# Antibody Fv variants against a Mobiluncus VapC toxin

The target was a type II toxin-antitoxin system VapC family toxin from Mobiluncus.

Target sequence: MIVDTSVLIAIMAREPGYREYLEKILRSDDTKISAGTAVEFELVARKYGNPPQVLHALGIEITPVDQTHLHWARYAIKNFARGSGSPAELNFGDCFSYAASRALNEPLLFKGTDFSATDVIAA

Starting Fv, with the heavy chain (HC) and light chain (LC) each numbered sequentially: VH: QVQLVQSGAEVKKPGASVKVSCKGSGYIFTKHPIHWVRQAPGQRLEWIGEIDAEDGEAKYNQKFKGRVTLTVDISASTAYMELSSLRSEDTAVYYCARLRNRRSPANGLGIWGQGTLVTVSS VL: DVVMTQSPLSLPVTPGEPASISCRSSQSLVDKYGVQVLNWYLQKPGQSPQLLIYGAFWLASGVPDRFSGSGSGTDFTLKISRVEAEDVGVYYCMQVLQTPRTFGQGTKVEIK

Predicted complex (target, then binder):
Amino acid sequence: MIVDTSVLIAIMAREPGYREYLEKILRSDDTKISAGTAVEFELVARKYGNPPQVLHALGIEITPVDQTHLHWARYAIKNFARGSGSPAELNFGDCFSYAASRALNEPLLFKGTDFSATDVIAA
Amino acid sequence: QVQLVQSGAEVKKPGASVKVSCKGSGYIFTKHPIHWVRQAPGQRLEWIGEIDAEDGEAKYNQKFKGRVTLTVDISASTAYMELSSLRSEDTAVYYCARLRNRRSPANGLGIWGQGTLVTVSS
Amino acid sequence: DVVMTQSPLSLPVTPGEPASISCRSSQSLVDKYGVQVLNWYLQKPGQSPQLLIYGAFWLASGVPDRFSGSGSGTDFTLKISRVEAEDVGVYYCMQVLQTPRTFGQGTKVEIK
């Protein structure tokens, strides 16, 4: 299972429904985050606590941004990013989460509807 | 559902051995170590040890080392705890338990068996 | 071995009132990443222990929000904001930083 920044923010901020995300992560034996997504998470989440500590405490594995990941990020840019004509309108950060989900063929755990107009399988 | 189901209650005489089984279901058995914990009547919980379900490597509380043996049968998805040279103070409920998540360092024993009462009496 | 010391050992409570249980370890329970490797369990009468809190702060599945955990290093606290009848039982803290894993003595919470 791949996790998006939106879920980790919800957990740290204790937003309504955060316990459902926490439970899904902790029931999974193989929760992963793209290294690109991890950078975004550390940038936006530091006001809520210690982002690297949270990744460690939840047992989340960081996966590399390699050439396979880049292939799928390019696919996202063409088909789902802002300016592509898609209602998904993925931003820069979203492309990393999308790409990890497709490169590893794993469902993506995300908050809201940012990925609902894409072909990722929701976790 | 992730479950741990233990063997039934046992009555033993001092000096005998007991072997308690713990069958895991609803998950990939080899991905999660099995922990063993006991509780004598009116006493605190006491960690006995843990066994890696993949390679069979065990860690023991030194208090029990030499009398306890932890094993696994991967094909049956079952862990075993054998306690030898039983004494009356070994009368306790014996639990198997599993961590909720195998990767988290803060992880707790979130999945417990129902417990197996072992009574040692002469 | 890491010694875990709970206080109080017996805690009679009135329903609807707060309760607080202290746990002290003989060594710091902070790992190299700053994670507090301490867990709390409730053992209700006649039942297996159930995980309440892991990592000192995180509520386990199905645990009501009236429970909270706090603390760092060697001093940890479990709080119940409003005790309910279903909360009776023995509460244990457990360290998982070092082998052997060790539990506190337990705190028996009962309605007075």

All structures and rankings here were predictions, and none was checked by experiment.

## LC Y54->R

The first mutation put arginine in place of LC Y54, a framework tyrosine that rested against target L26. The mutant ranked lower than the starting Fv, which remained the working design. No reliable complex was predicted, but a charged side chain was probably a poor substitute for an aromatic ring beside a leucine.

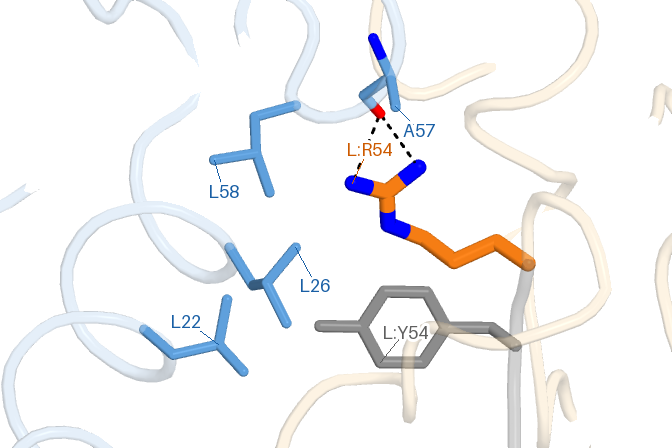
LC Y54->R, with the old side chain in gray, the new one in orange, and target L22, L26, A57 and L58 in blue. These views use one predicted model apiece and draw its polar contacts as dashes; the text follows the consensus of the predictions, so the two can differ.

## HC H32->Y

In CDR-H1, HC H32 lay against target D29 and hydrogen-bonded to it. Changing it to tyrosine lowered the ranking. The Fv could not be placed with confidence, so any explanation is tentative: the longer tyrosine may have been unable to reproduce the histidine's hydrogen bond.

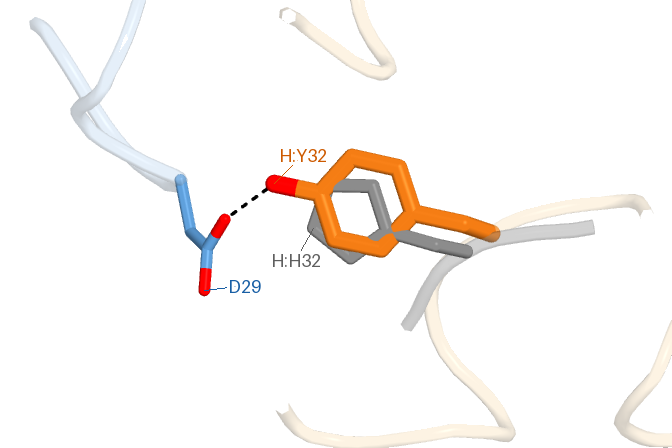
HC H32->Y beside target D29.

## LC Y33->F

LC Y33, in CDR-L1, leaned on target H56, and mutation to phenylalanine removed only its hydroxyl. This mutant ranked about the same and was not kept. The ring still met H56, suggesting that the hydroxyl added little.

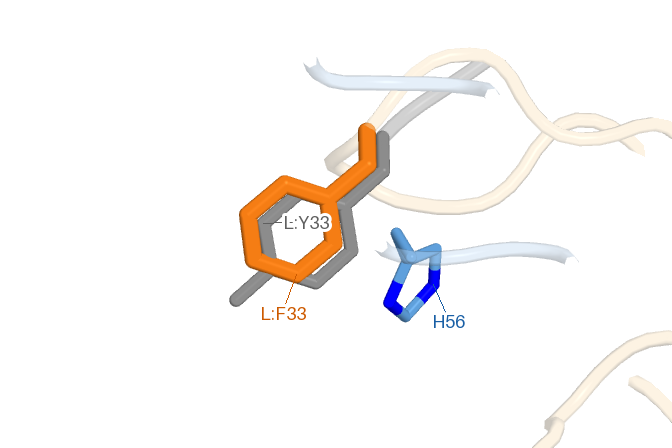
LC Y33->F beside target H56.

## HC R103->D and HC S104->K

Two CDR-H3 neighbors changed together, HC R103 to aspartate and HC S104 to lysine. The arginine had formed salt bridges with target D30 and E61, hydrogen-bonded to the backbone of D29 and touched G59. The serine had bonded to the backbone of target A57.

The double mutant ranked far lower and gave no dependable structure. An aspartate facing acidic residues was a likely source of repulsion, and lysine may have crowded the serine's site, but the two effects could not be separated.

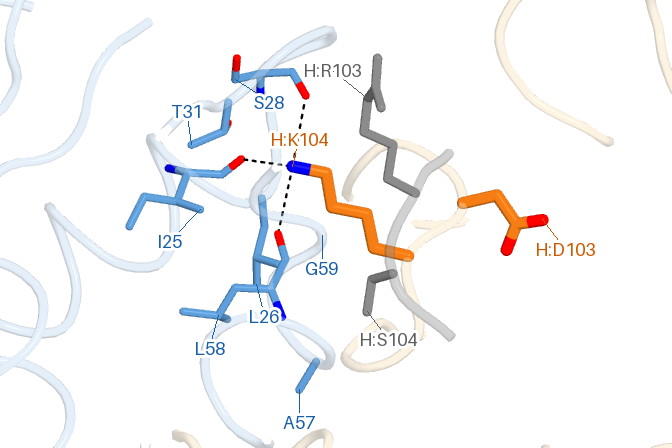
HC R103->D and HC S104->K with target I25, L26, S28, T31, A57, L58 and G59.

## HC R103->S

Next, HC R103 alone became serine, putting a small, neutral residue where the arginine had reached target D30 and E61. The result ranked lower, and its binding geometry was uncertain. Since serine brought no negative charge, simply losing the arginine's contacts with this acidic patch appeared to be costly.

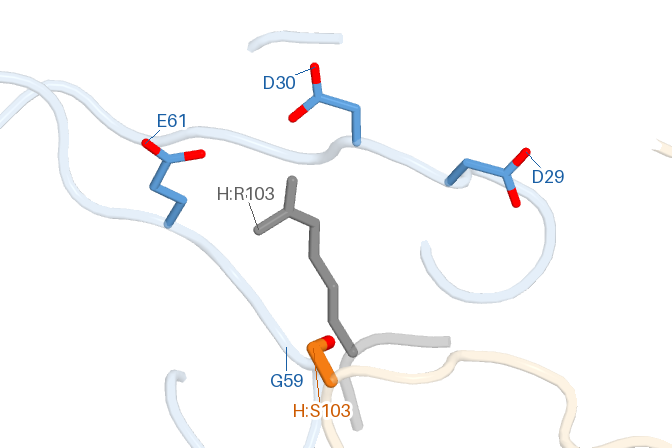
HC R103->S with target D29, D30, G59 and E61.

## HC R100->L

HC R100, in CDR-H3, touched target L26 and sat near the similarly charged target R27. With leucine in its place, the mutant ranked higher and became the working design.

The leucine packed against R27. Elsewhere, HC S104 and LC W58 picked up contacts with target L58, while HC K31 lost its salt bridge to target D30 and LC W58 lost touch with target I11. The likeliest benefit was relief from repulsion between the two arginines, since an uncharged side chain can lie along an arginine's hydrocarbon stem without that penalty.

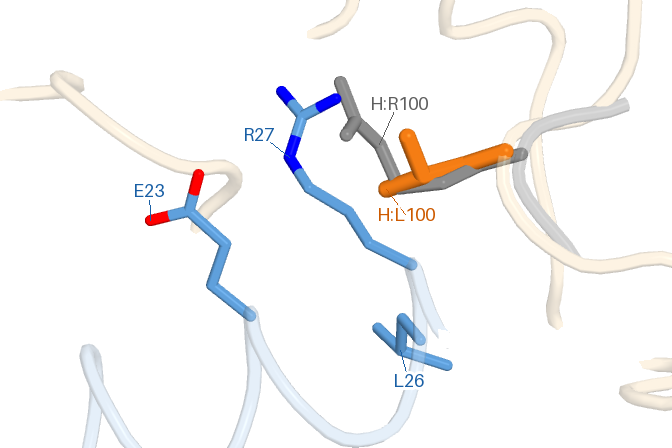
HC R100->L with target E23, L26 and R27.

## HC P105->R

Arginine replaced HC P105, a CDR-H3 proline that sat against target H56 and A57. The ranking hardly moved, and the proline stayed.

The arginine kept both contacts, and both it and HC A106 made backbone hydrogen bonds to A57. However, LC D31 and LC V35 lost their contacts with H56, and LC Y33 lost a backbone hydrogen bond to target Q53. Gains in one loop may have offset losses in the other.

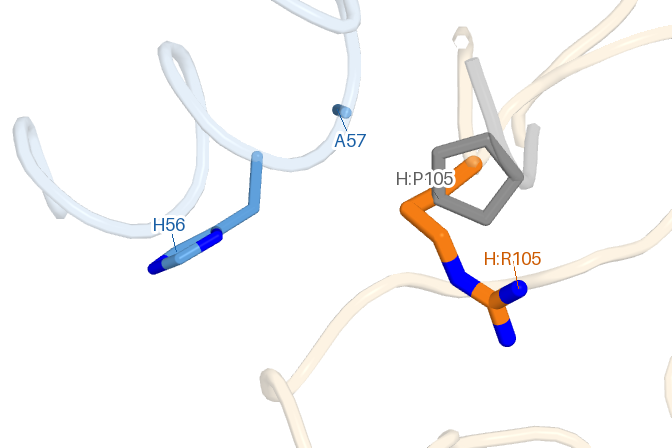
HC P105->R beside target H56 and A57.

## HC I28->T

HC I28, in CDR-H1, only grazed target D29. A threonine there ranked level with the working design and was not adopted. It too made little contact with D29, and although the salt bridge from HC K31 to target D30 reappeared, the position seemed too peripheral to matter much.

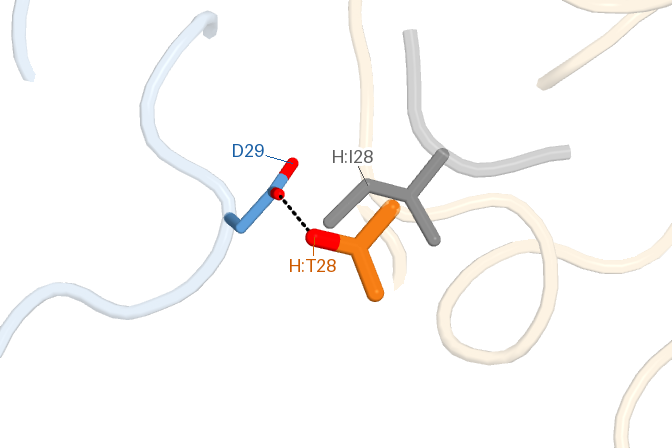
HC I28->T near target D29.

## LC Y33->L

In the working design, LC Y33 contacted target H56 and used its backbone to hydrogen-bond to target Q53. Swapping it for leucine left the ranking essentially unchanged, so tyrosine was retained.

Leucine preserved both interactions. HC K31 regained its bridge to target D30, while HC N101 lost a bond to the backbone of target I25. Together with the phenylalanine mutant, this suggested that nonpolar contact with H56 was enough, with or without a ring.

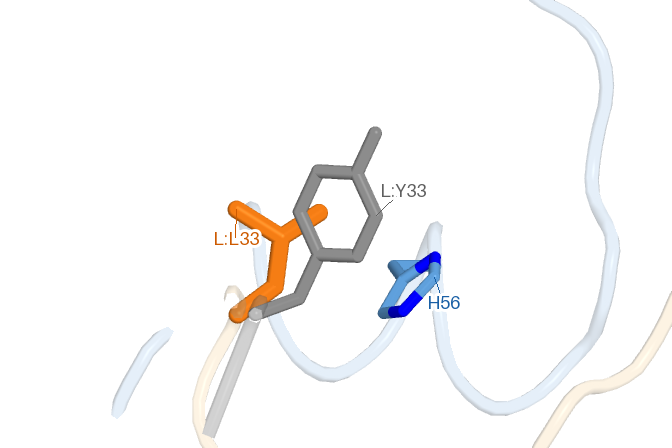
LC Y33->L beside target H56.

## HC P105->Q

HC P105, the proline against target H56 and A57, was next changed to glutamine. This mutant ranked lower.

Glutamine still touched H56 and formed a backbone hydrogen bond with A57, but it no longer packed against that alanine, although HC A106 now did. Proline and arginine had both covered A57 directly, so losing that contact may explain why glutamine fared worse.

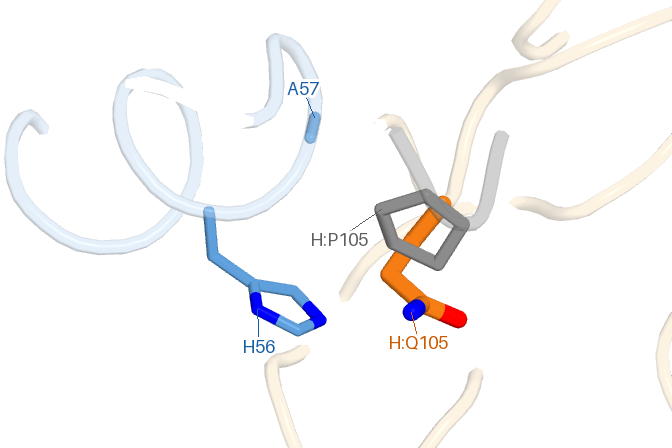
HC P105->Q beside target H56 and A57.

## HC G108->M

HC G108, in CDR-H3, had no consistent contact with the target. Mutating it to methionine raised the ranking, and the change joined HC L100 in the working design.

The new side chain reached target L26. The bridge from HC K31 to target D30 also returned, while HC S104 lost contact with target L58 and LC Y54 with target L22. The flexible, nonpolar methionine probably filled space that glycine had left open, burying more of L26.

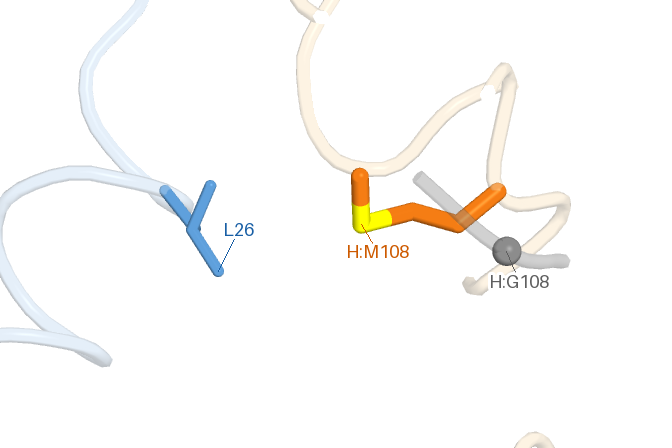
HC G108->M beside target L26.

## HC L100->W

HC L100, which by now rested on target L26, was enlarged to tryptophan. The two versions ranked about equally, and leucine stayed.

Tryptophan spanned target L26 and R27, and LC Y54 regained target L22. In exchange, HC K31, N101 and R102 lost polar contacts with target D30, I25 and D29, respectively. The tie fitted the idea that removing the positive charge at this position mattered more than adding bulk.

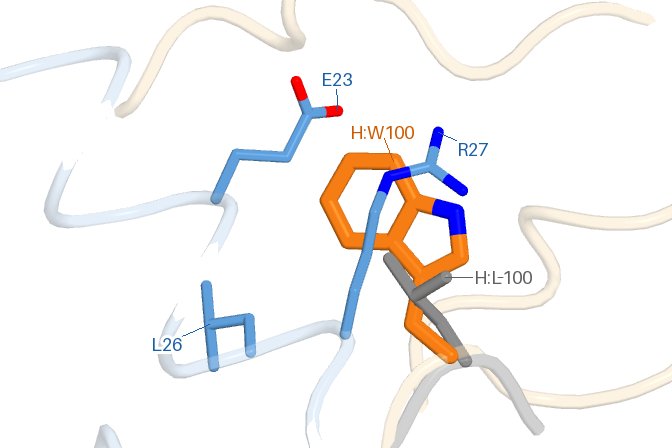
HC L100->W with target E23, L26 and R27.

## LC Y54->W and LC L59->N

This mutant combined tryptophan at LC Y54, which touched target L26, with asparagine at LC L59, a CDR-L2 residue that lay against target R19. It ranked higher, and both mutations entered the working design.

The tryptophan reached across target L26, A57 and L58, whereas the asparagine only brushed R19. HC R103 gained a hydrogen bond to the backbone of target D29, and HC R102 traded its own for a packing contact. The larger ring plausibly helped by bridging nonpolar residues on two helices, although this mutant alone could not assign the credit.

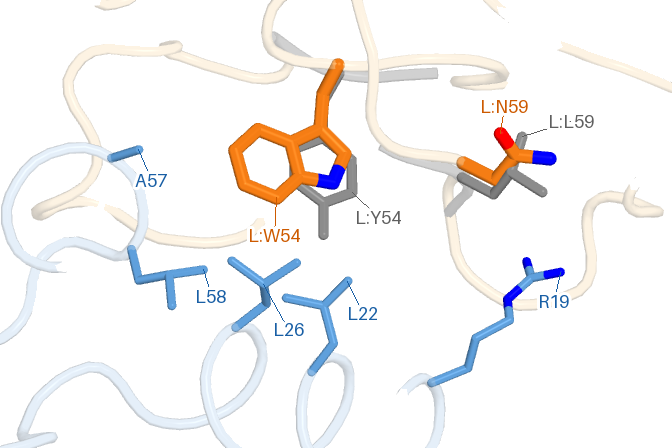
LC Y54->W and LC L59->N with target R19, L22, L26, A57 and L58.

## LC W54->Y and LC N59->Y

Both positions then became tyrosine: LC W54, which covered target L26, A57 and L58, and LC N59, at the edge of target R19. The pair ranked far lower.

LC Y54 held on to L26 only. LC Y59 packed against R19, but the backbone of LC A60 lost its hydrogen bond to that arginine. New contacts from HC L100 to target R27 and from LC W58 to target L22 apparently did not compensate. Either mutation could have contributed to the drop.

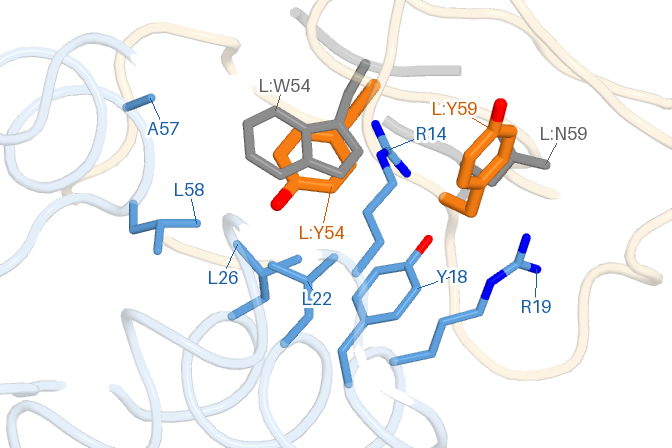
LC W54->Y and LC N59->Y with target R14, Y18, R19, L22, L26, A57 and L58.

## LC W54->Y

Here the tryptophan over target L26, A57 and L58 was returned to tyrosine on its own, with LC N59 left in place. The ranking fell steeply.

Tyrosine touched target L22 and L26 but missed A57 and L58, and closer contact between LC N59 and target R19 did not rescue it. By isolating LC position 54, this mutant pointed to tryptophan as the main source of the gain from LC Y54->W with LC L59->N.

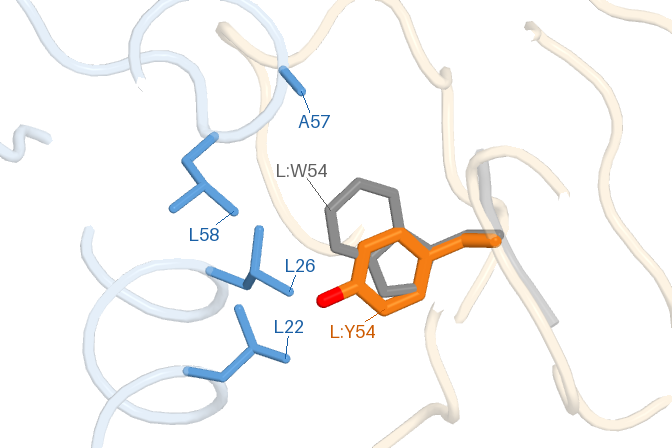
LC W54->Y with target L22, L26, A57 and L58.

## LC W54->I

Isoleucine, a branched nonpolar residue, was also tried in place of LC W54 and its contacts with target L26, A57 and L58. This mutant ranked far below the working design.

The isoleucine scarcely reached L26. Nearby, LC W58 shifted from target I11 to L22 and A57, and LC A60 lost its bond to target R19. Hydrophobicity alone seemed insufficient without the breadth of the tryptophan ring.

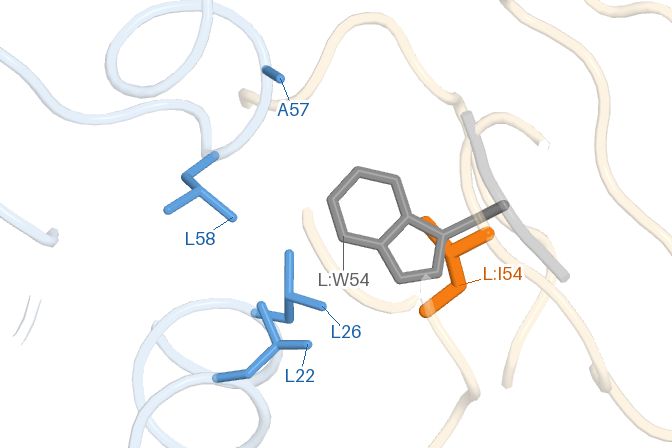
LC W54->I with target L22, L26, A57 and L58.

## HC N101->D

HC N101, in CDR-H3, touched target L26 and hydrogen-bonded to the backbone of L26 and S28. It was changed to aspartate, which has nearly the same shape. The mutant ranked far lower and was dropped.

Aspartate still touched L26, but both hydrogen bonds vanished, as did the contact between HC R102 and target D29. Asparagine's amide can donate hydrogen bonds to backbone carbonyls and a carboxylate cannot, which probably explained the loss. A negative charge near target D29 may have added to it.

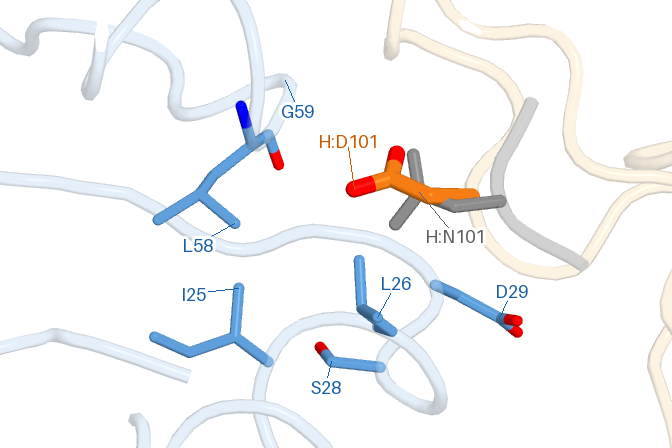
HC N101->D with target I25, L26, S28, D29, L58 and G59.

## The final design

The best design carried HC R100->L, HC G108->M, LC Y54->W and LC L59->N. It ranked far higher than the starting Fv, and its interface was predicted with confidence.

Final sequence: VH: QVQLVQSGAEVKKPGASVKVSCKGSGYIFTKHPIHWVRQAPGQRLEWIGEIDAEDGEAKYNQKFKGRVTLTVDISASTAYMELSSLRSEDTAVYYCARLLNRRSPANMLGIWGQGTLVTVSS VL: DVVMTQSPLSLPVTPGEPASISCRSSQSLVDKYGVQVLNWYLQKPGQSPQLLIWGAFWNASGVPDRFSGSGSGTDFTLKISRVEAEDVGVYYCMQVLQTPRTFGQGTKVEIK

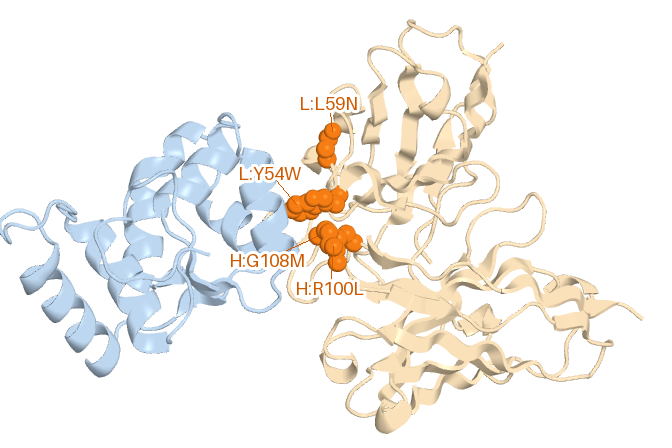
The final complex, with the target in pale blue, the binder in pale orange and the side chains that differ from the start as orange spheres.

## What this target wants from a binder

The predictions favored broad nonpolar coverage of target L26, A57 and L58. Tryptophan at LC 54 spanned this patch, where tyrosine and isoleucine fell short and arginine ranked below tyrosine. Methionine at HC 108 added cover over L26. Beside target R27, HC 100 did better uncharged, with leucine and tryptophan about equal.

Around the target's acidic loop, the predictions favored hydrogen-bond donors and positive charge. That meant asparagine at HC 101 for the backbone of target L26 and S28, arginine at HC 103 for target D30 and E61, and histidine over tyrosine at HC 32 for target D29.

At HC 105, the preferred residues were proline and arginine, which touched both target H56 and A57. LC 33 accepted tyrosine, phenylalanine or leucine, and HC 28 tolerated threonine. Asparagine at LC 59 was carried along without any demonstrated benefit of its own. LC A60, V63 and D65 engaged target R19, and LC S61 met target E23, but these positions were never varied.

For the best predicted binding, the things to avoid were positive charge beside target L26 and R27, a smaller side chain at LC 54, and any loss of the CDR-H3 donors facing the acidic loop, especially to aspartate.